Reading the interface between a nanobody and the HscB J domain

The starting design is a nanobody (VHH) that sits against a mostly helical surface on the J domain of the co-chaperone protein HscB homolog from Aeromonas salmonicida.

Target sequence: NHFELFGLVEGFELDTRKLADTYRQLQTQFHPDRFATAPEREQLVAVQRAAQINDAYTTLKTPLRRAEYLLSL

Starting nanobody: QVQLVETGGGLVQPGGSLRLSCAASGFTFSLYGMGWARQVPGKGLEWVSRINFTGSTFYQDSVKGRFTISRDNAKSTVYLQMNSLKPEDTAVYYCAKDLFDDDGRFDLWGQGTQVTVSS

Structure prediction before any mutation:
Amino acid sequence: NHFELFGLVEGFELDTRKLADTYRQLQTQFHPDRFATAPEREQLVAVQRAAQINDAYTTLKTPLRRAEYLLSL
Amino acid sequence: QVQLVETGGGLVQPGGSLRLSCAASGFTFSLYGMGWARQVPGKGLEWVSRINFTGSTFYQDSVKGRFTISRDNAKSTVYLQMNSLKPEDTAVYYCAKDLFDDDGRFDLWGQGTQVTVSS
Repeated sequence: NHFELFGLVEGFELDTRKLADTYRQLQTQFHPDRFATAPEREQLVAVQRAAQINDAYTTLKTPLRRAEYLLSL
Repeated sequence: QVQLVETGGGLVQPGGSLRLSCAASGFTFSLYGMGWARQVPGKGLEWVSRINFTGSTFYQDSVKGRFTISRDNAKSTVYLQMNSLKPEDTAVYYCAKDLFDDDGRFDLWGQGTQVTVSS
């Protein structure tokens, strides 16, 4: 789930500064450009991982979306 | 070709420690989750620990607090540090790739490394 991607404990209360810092680290680490020499299939996986990170961040970043996400678990 | 090679097994007394290593090749290591499973004598294969592509870690309850999974993406290697070993930890330990794939299955296993905990 989204909390697991950021190494966070599942819950409404979270450290938003740590969330943002971890997001920046993951964004840099999994940027598709880093995998440009990989086989085409793994280049697609890299794009999917980047999208997964971005989706999780936007969901957890705002209190309303975070709360809706927690209810869906 | 895709290959996983486990090392670090051996004989150790109860309460001892071992560090297992799994060297991976033939795929872009950093994009995939990795894990450890074990074949306990007289039982089937059981899950031990997982680490996802972002570095988050997960453990079976029986090993929590004693075992630590980690990865080094630069060396394409996943590790299992096993502390406070017990006789029930005796098993063949296997490294596995792709715990979080869409198929929900491991698609590669190593040959395994024997861990024996005995007085």

Residues are numbered sequentially along each chain, not by an antibody scheme. In the binder's CDR1 loop, T28 and L31 meet the target around F35 and E42. In CDR2, F53 lies among target L5, F30 and I53, while binder T54, S56 and F58 settle around target E4 and L5. All structures and binding outcomes here are computed, and none has been checked by experiment. Each mutant is built on and compared with the current lead, initially this design.

Binder F27, in CDR1, only grazes target E42. What does F27→R do?

Prediction: Computed binding goes down sharply, and the mutant has no reliable pose. Arginine might seem a good partner for glutamate, but the phenylalanine may matter more as a support for its own loop.

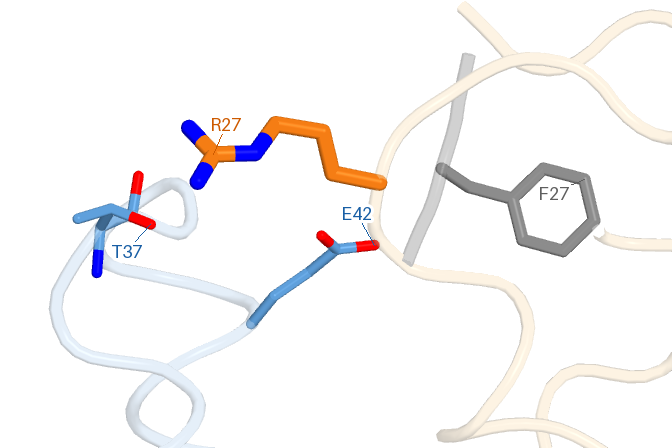
F27→R overlaid on the lead's pose near target T37 and E42, with the old side chain gray, the new one orange and target residues blue. These views use one predicted model apiece and draw its polar contacts as dashes; only those that persist from model to model count as bonds in the text.

How does F27→N fare, with a small, neutral amide replacing the ring near target E42?

Prediction: It ranks lower, and its placement is uncertain. The faint original contact explains little, but setbacks with both polar replacements suggest that hydrophobic bulk here helps shape CDR1.

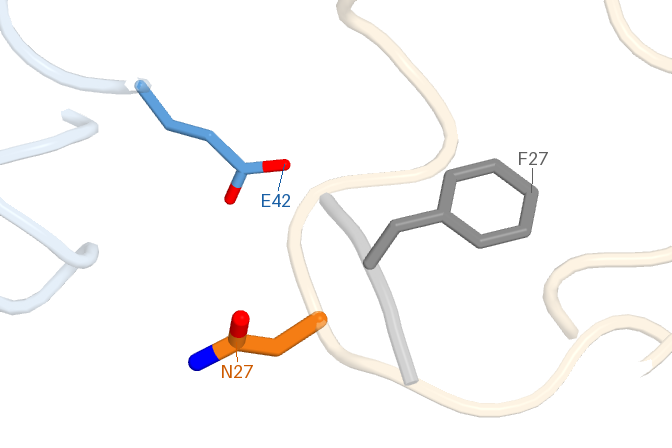
F27→N overlaid on the lead's pose beside target E42.

Binder L31, in CDR1, rests against target F35, E42, V45 and A46, and its backbone hydrogen-bonds to target R49. What follows from L31→K?

Prediction: The mutant is predicted to bind far more weakly. No dependable pose emerges, perhaps because a charged amine is costly to bury in this largely nonpolar patch.

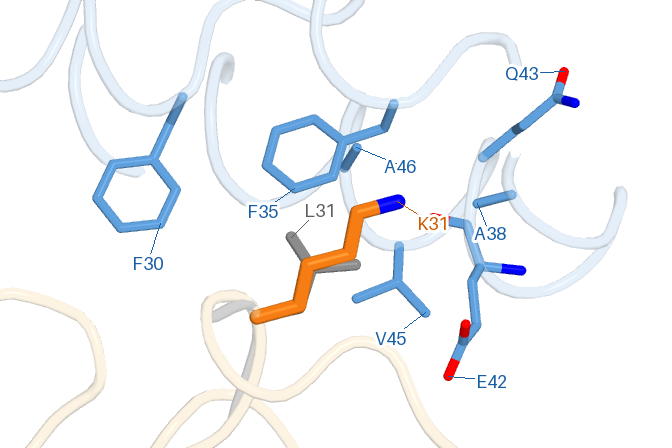
L31→K overlaid on the lead's pose among target F30, F35, E42, V45 and A46.

In CDR2, binder F53 nestles among target L5, F30, R49, Q52 and I53, while binder F58 leans on target E4. What happens with F53→S and F58→Y together?

Prediction: The modelled interface deteriorates badly, leaving the binder without a clear placement. Losing the well-surrounded ring at 53 is a plausible cause, though the two edits are not separated.

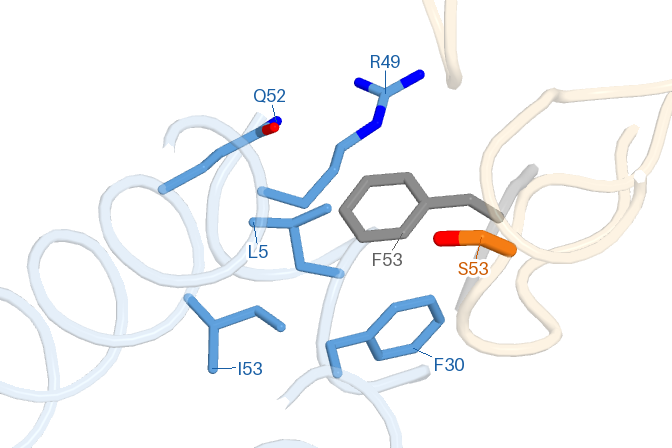
F53→S overlaid on the lead's pose among target L5, F30, R49, Q52 and I53.

Binder Y32, in CDR1, brushes target E42, V45 and R49, and binder S56, in CDR2, hydrogen-bonds to the backbone of target E4. What comes of pairing Y32→F with S56→L?

Prediction: The pair is predicted to impair binding, and its contacts cannot be read with confidence. Each edit removes a hydroxyl, and either loss could matter.

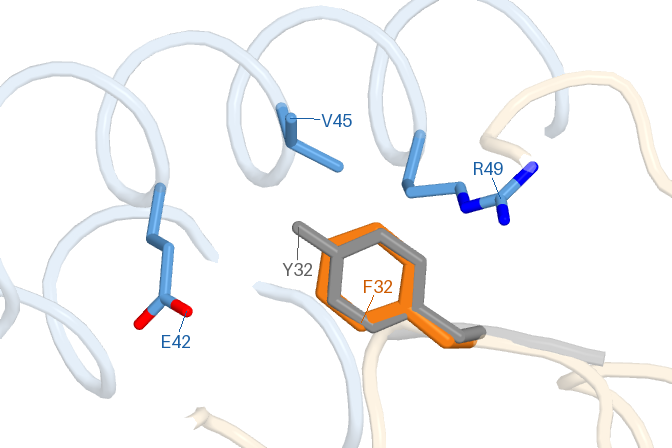
Y32→F beside target E42, V45 and R49.

What if binder Y32, with its light touch on target E42, V45 and R49, changes alone, as Y32→N?

Prediction: Computed binding goes down. The asparagine retains only a faint contact with target R49, so it is probably too short to cover this edge of the site.

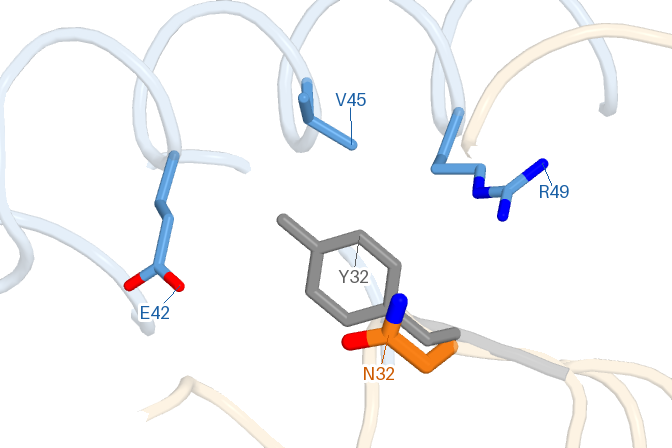
Y32→N beside target E42, V45 and R49.

Binder T28, in CDR1, lies against target F35 and hydrogen-bonds to target E42 through its backbone and side chain. How does T28→S compare?

Prediction: The ranking is essentially unchanged, and the lead keeps threonine. Serine gives up the contact with target F35 but preserves the hydrogen bonding to E42, suggesting that the hydroxyl matters more than the methyl group.

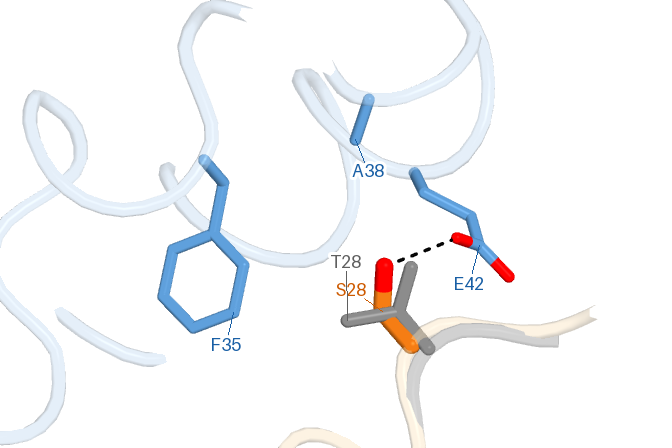
T28→S near target F35, A38 and E42.

T28→K puts a positive charge where the binder's threonine meets target F35 and E42. What is the effect?

Prediction: This mutant ranks far lower and cannot be placed reliably. A long lysine probably cannot reproduce the hydroxyl's close hydrogen bond to target E42, despite the opposite charges.

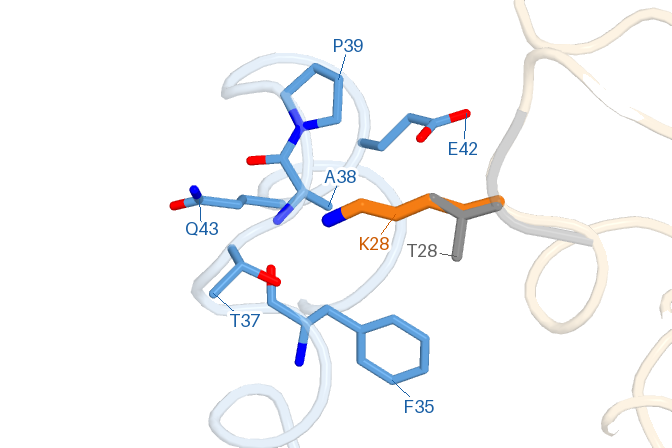
T28→K overlaid on the lead's pose near target F35, A38, P39 and E42.

Binder F100, in CDR3, has no consistent contact with the target. What does F100→D do?

Prediction: The edit is predicted to improve binding, and this mutant becomes the current lead. D100 forms a salt bridge with target R41, its backbone hydrogen-bonds to target R49, and binder L31 now reaches target F30 too. An acid likely suits these arginines better than an unengaged ring does.

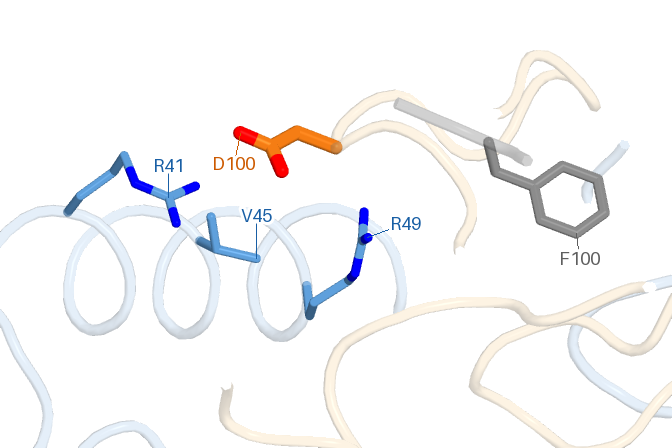
F100→D near target R41, V45 and R49, with the earlier binder overlaid on the new pose.

Also in CDR3, binder D98 makes no lasting target contact, and binder L99 just skims target R49. How do D98→E and L99→D fare together?

Prediction: Computed binding goes up greatly, and both edits join D100 in the current lead. Their contacts do not explain the gain, since E98 still has no regular partner and D99 only skims target R49. Extra negative charge near the target's arginines may help, as may a change in loop shape, but neither edit can be credited alone.

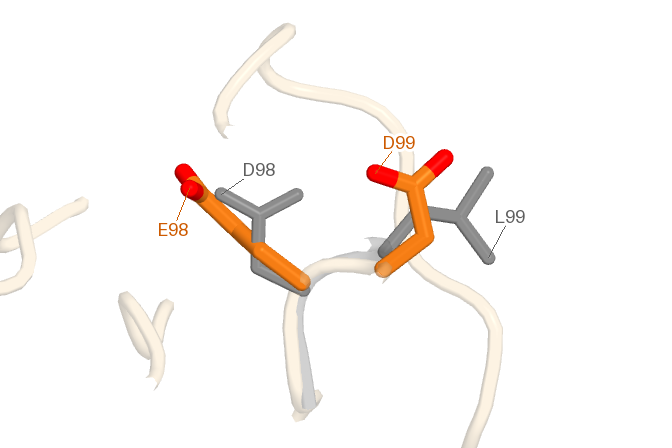
D98→E and L99→D, with no target residue close enough to be drawn.

Binder T28 engages target F35 and E42, while binder N52, in CDR2, lightly touches target E4 and L5. What happens with T28→N plus N52→G?

Prediction: The modelled interface deteriorates severely, with no trustworthy pose. Asparagine may fit poorly against target E42, or glycine may loosen CDR2, and the result cannot distinguish these.

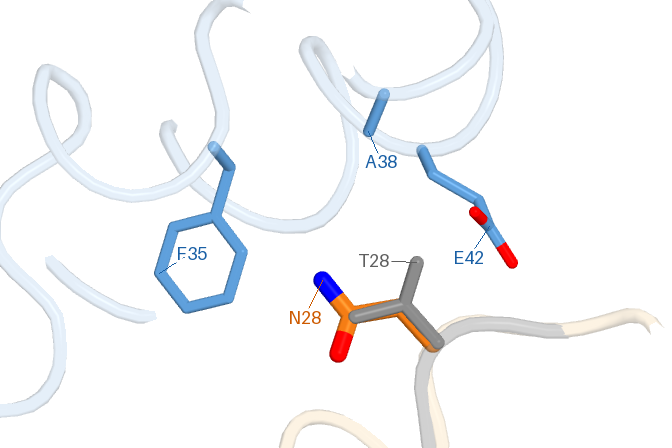
T28→N overlaid on the lead's pose near target F35, A38 and E42.

The ring of binder F53 contacts target L5, F30, R49, Q52 and I53. Where does F53→Q rank?

Prediction: It ranks much lower. Glutamine still lies against target F30 and R49 and hydrogen-bonds to Q52, but it loses target L5 and I53. The polar bond apparently cannot repay the lost hydrophobic packing, which also fits the mutant carrying serine here.

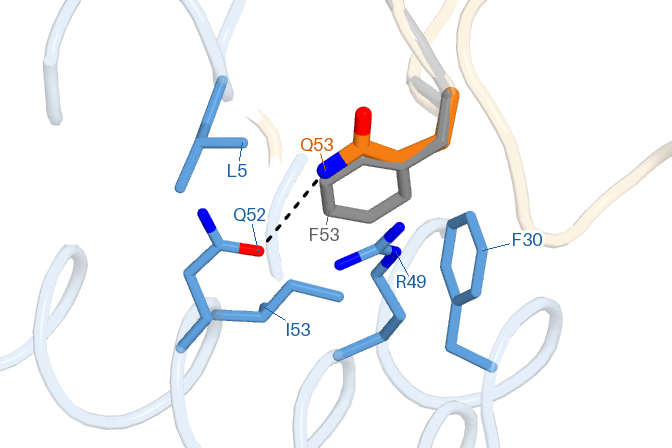
F53→Q among target L5, F30, R49, Q52 and I53.

T28→Y brings an aromatic ring to the binder position that touches target F35 and hydrogen-bonds to E42. What results?

Prediction: The mutant is predicted to bind more weakly. Tyrosine spreads over target F35, A38, P39 and E42 and keeps the backbone hydrogen bond, but the side-chain bond is gone. Binder Y32 also trades its packing against target V45 for a hydrogen bond to target E42. Broader contact seems a poor substitute for a short, well-placed hydroxyl.

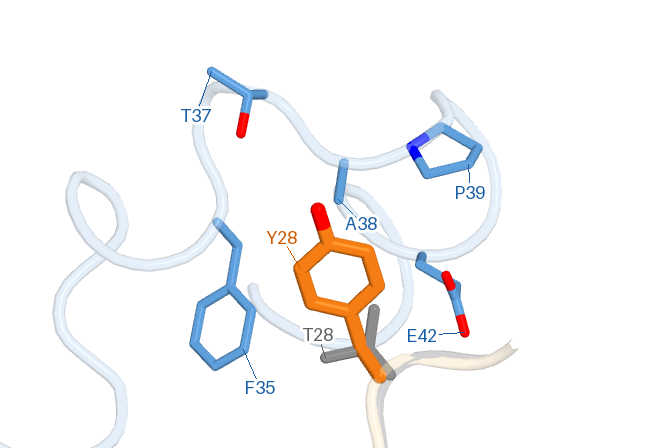
T28→Y near target F35, A38, P39 and E42.

In the current lead's CDR1, S30 grazes target F30 and F35, and binder Y32 rests on target V45. What do S30→L and Y32→H do together?

Prediction: Computed binding goes down. Binder L30 lies against target Q29, F30 and F35, binder H32 hydrogen-bonds to target E42 instead of covering V45, and binder T28 adds packing against target E42. Losing the tyrosine may outweigh these additions, in line with Y32→N, although the leucine could also contribute.

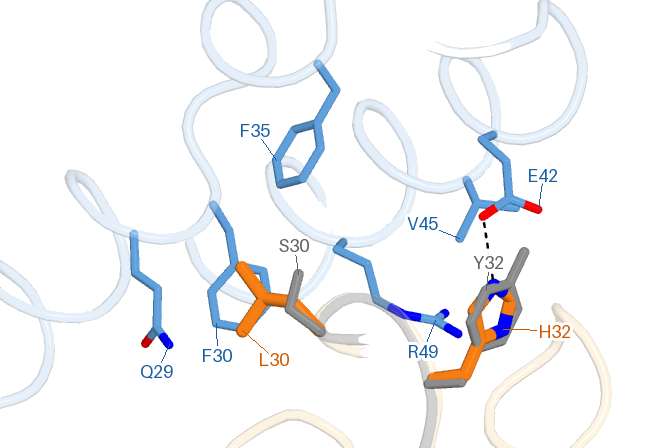
S30→L and Y32→H near target Q29, F30, F35, E42 and V45.

Binder L31 now sits among target F30, F35, E42, V45 and A46, with its backbone bonded to target R49. How does the larger side chain of L31→F fare?

Prediction: The edit is predicted to impair binding greatly. Phenylalanine keeps the same partners, but binder T28 loses target F35 and its backbone bond to E42, and binder Y32 loses target V45. Elsewhere, binder R50 gains a salt bridge with target E4, and binder N52 and S56 gain hydrogen bonds to the backbones of target E4 and G7, respectively. The ring probably pushes its CDR1 neighbours out of position.

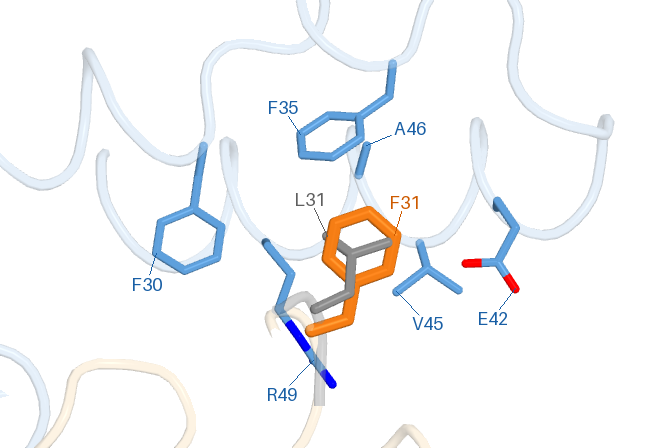
L31→F among target F30, F35, E42, V45, A46 and R49.

What about L31→V, which shortens the binder side chain in that same patch around target F35 and V45?

Prediction: This mutant ranks far lower. Valine keeps leucine's partners except target E42, while binder T28 loses its hydrogen bonds to target E42 and binder D100 loses its backbone bond to target R49. Leucine's size and shape seem to set the spacing for surrounding contacts.

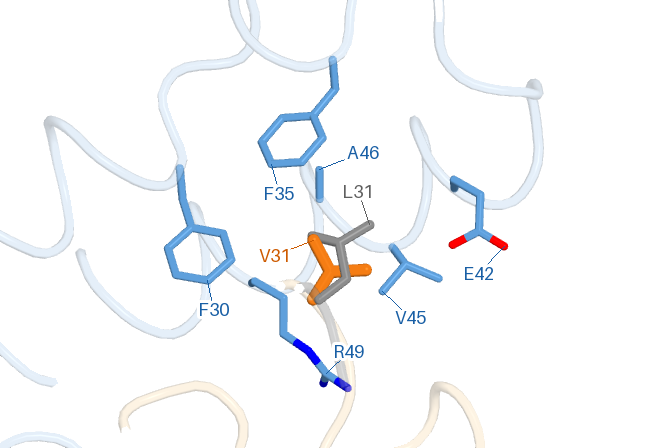
L31→V among target F30, F35, E42, V45, A46 and R49.

L31→D places a carboxylate where the binder's leucine meets target F30, F35, E42, V45 and A46. What is expected?

Prediction: Computed binding drops steeply, and no convincing pose is found. Burying an acid among nonpolar groups and next to target E42 is likely unfavourable.

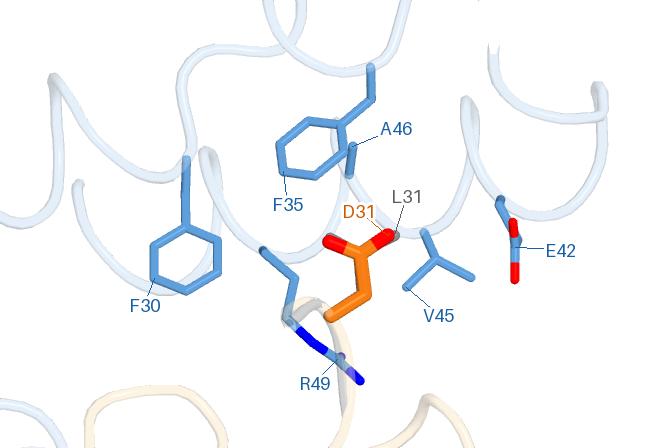
L31→D overlaid on the lead's pose among target F30, F35, E42, V45 and A46.

Binder S56 hydrogen-bonds to the backbone of target E4. Binder D100 pairs with target R41, rests on V45 and bonds through its backbone to R49. What follows from S56→D with D100→S?

Prediction: The mutant is predicted to bind much more weakly. D56 touches target E4 without the hydrogen bond, S100 keeps target V45 and R49 but lacks the salt bridge, and binder L31 loses target F30. The missing charge pair and the new acid beside target E4 may each contribute.

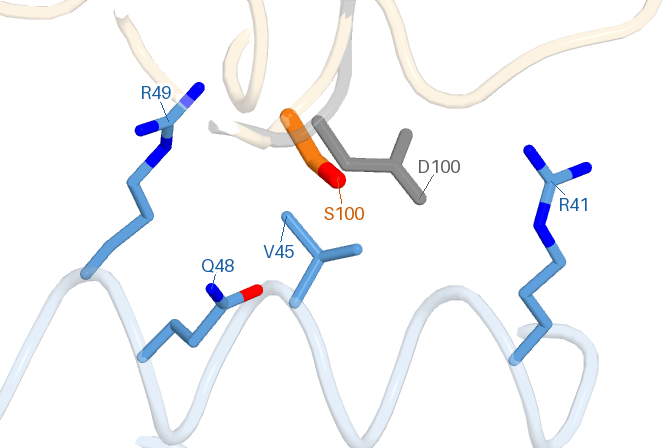
D100→S near target R41, V45, Q48 and R49.

Binder L31 fills the patch around target F30, F35 and V45, and binder D99 brushes target R49. How does L31→F fare alongside D99→G?

Prediction: The modelled interface deteriorates greatly. Both positions keep their partners, but binder Y32 comes away from target V45. L31→F alone causes a large predicted loss and may suffice here, leaving the effect of glycine unclear.

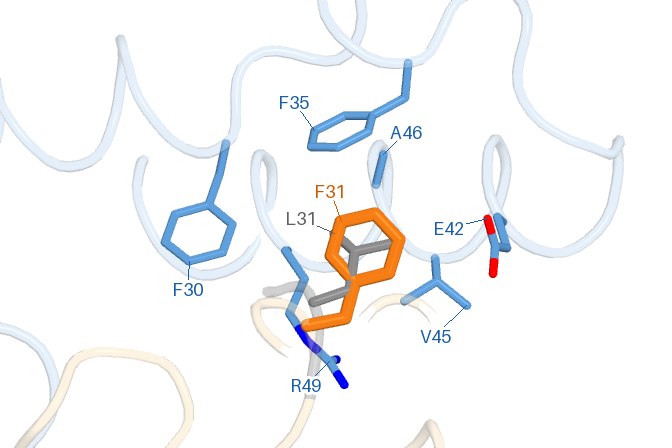
L31→F in the double mutant, among target F30, F35, E42, V45, A46 and R49.

The best design overall carries D98→E, L99→D and F100→D. It ranks far higher than the start, and its interface is predicted with moderate confidence.

Final nanobody: QVQLVETGGGLVQPGGSLRLSCAASGFTFSLYGMGWARQVPGKGLEWVSRINFTGSTFYQDSVKGRFTISRDNAKSTVYLQMNSLKPEDTAVYYCAKEDDDDDGRFDLWGQGTQVTVSS

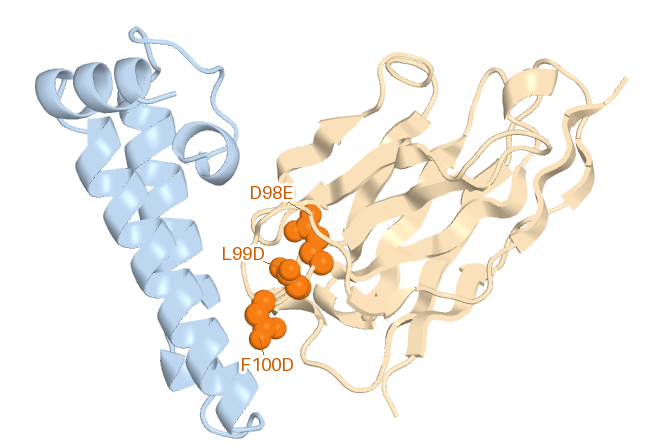
The whole final complex, with the target pale blue, the binder pale orange and the side chains that differ from the start as orange spheres.

Against this target, the predictions favour two hydrophobic anchors on the binder. Leucine at 31 fits the patch formed by target F30, F35, V45 and A46, and phenylalanine at 53 spans target L5, F30 and I53. Around them, the favoured binder has threonine or serine at 28 to hydrogen-bond with target E42, and it retains F27 and Y32. It also keeps T54, S56 and F58 beside target E4 and L5, although none of these is varied alone.

The predictions also favour an acidic CDR3, with binder D100 pairing with target R41, binder E98 and D99 alongside, and the unchanged binder D102 hydrogen-bonding to target Q52. They argue against charged, larger or smaller side chains at binder position 31, polar replacements at 27 or 53, and long or bulky residues at 28. Added contacts tend not to raise computed binding when they displace the existing fit of CDR1.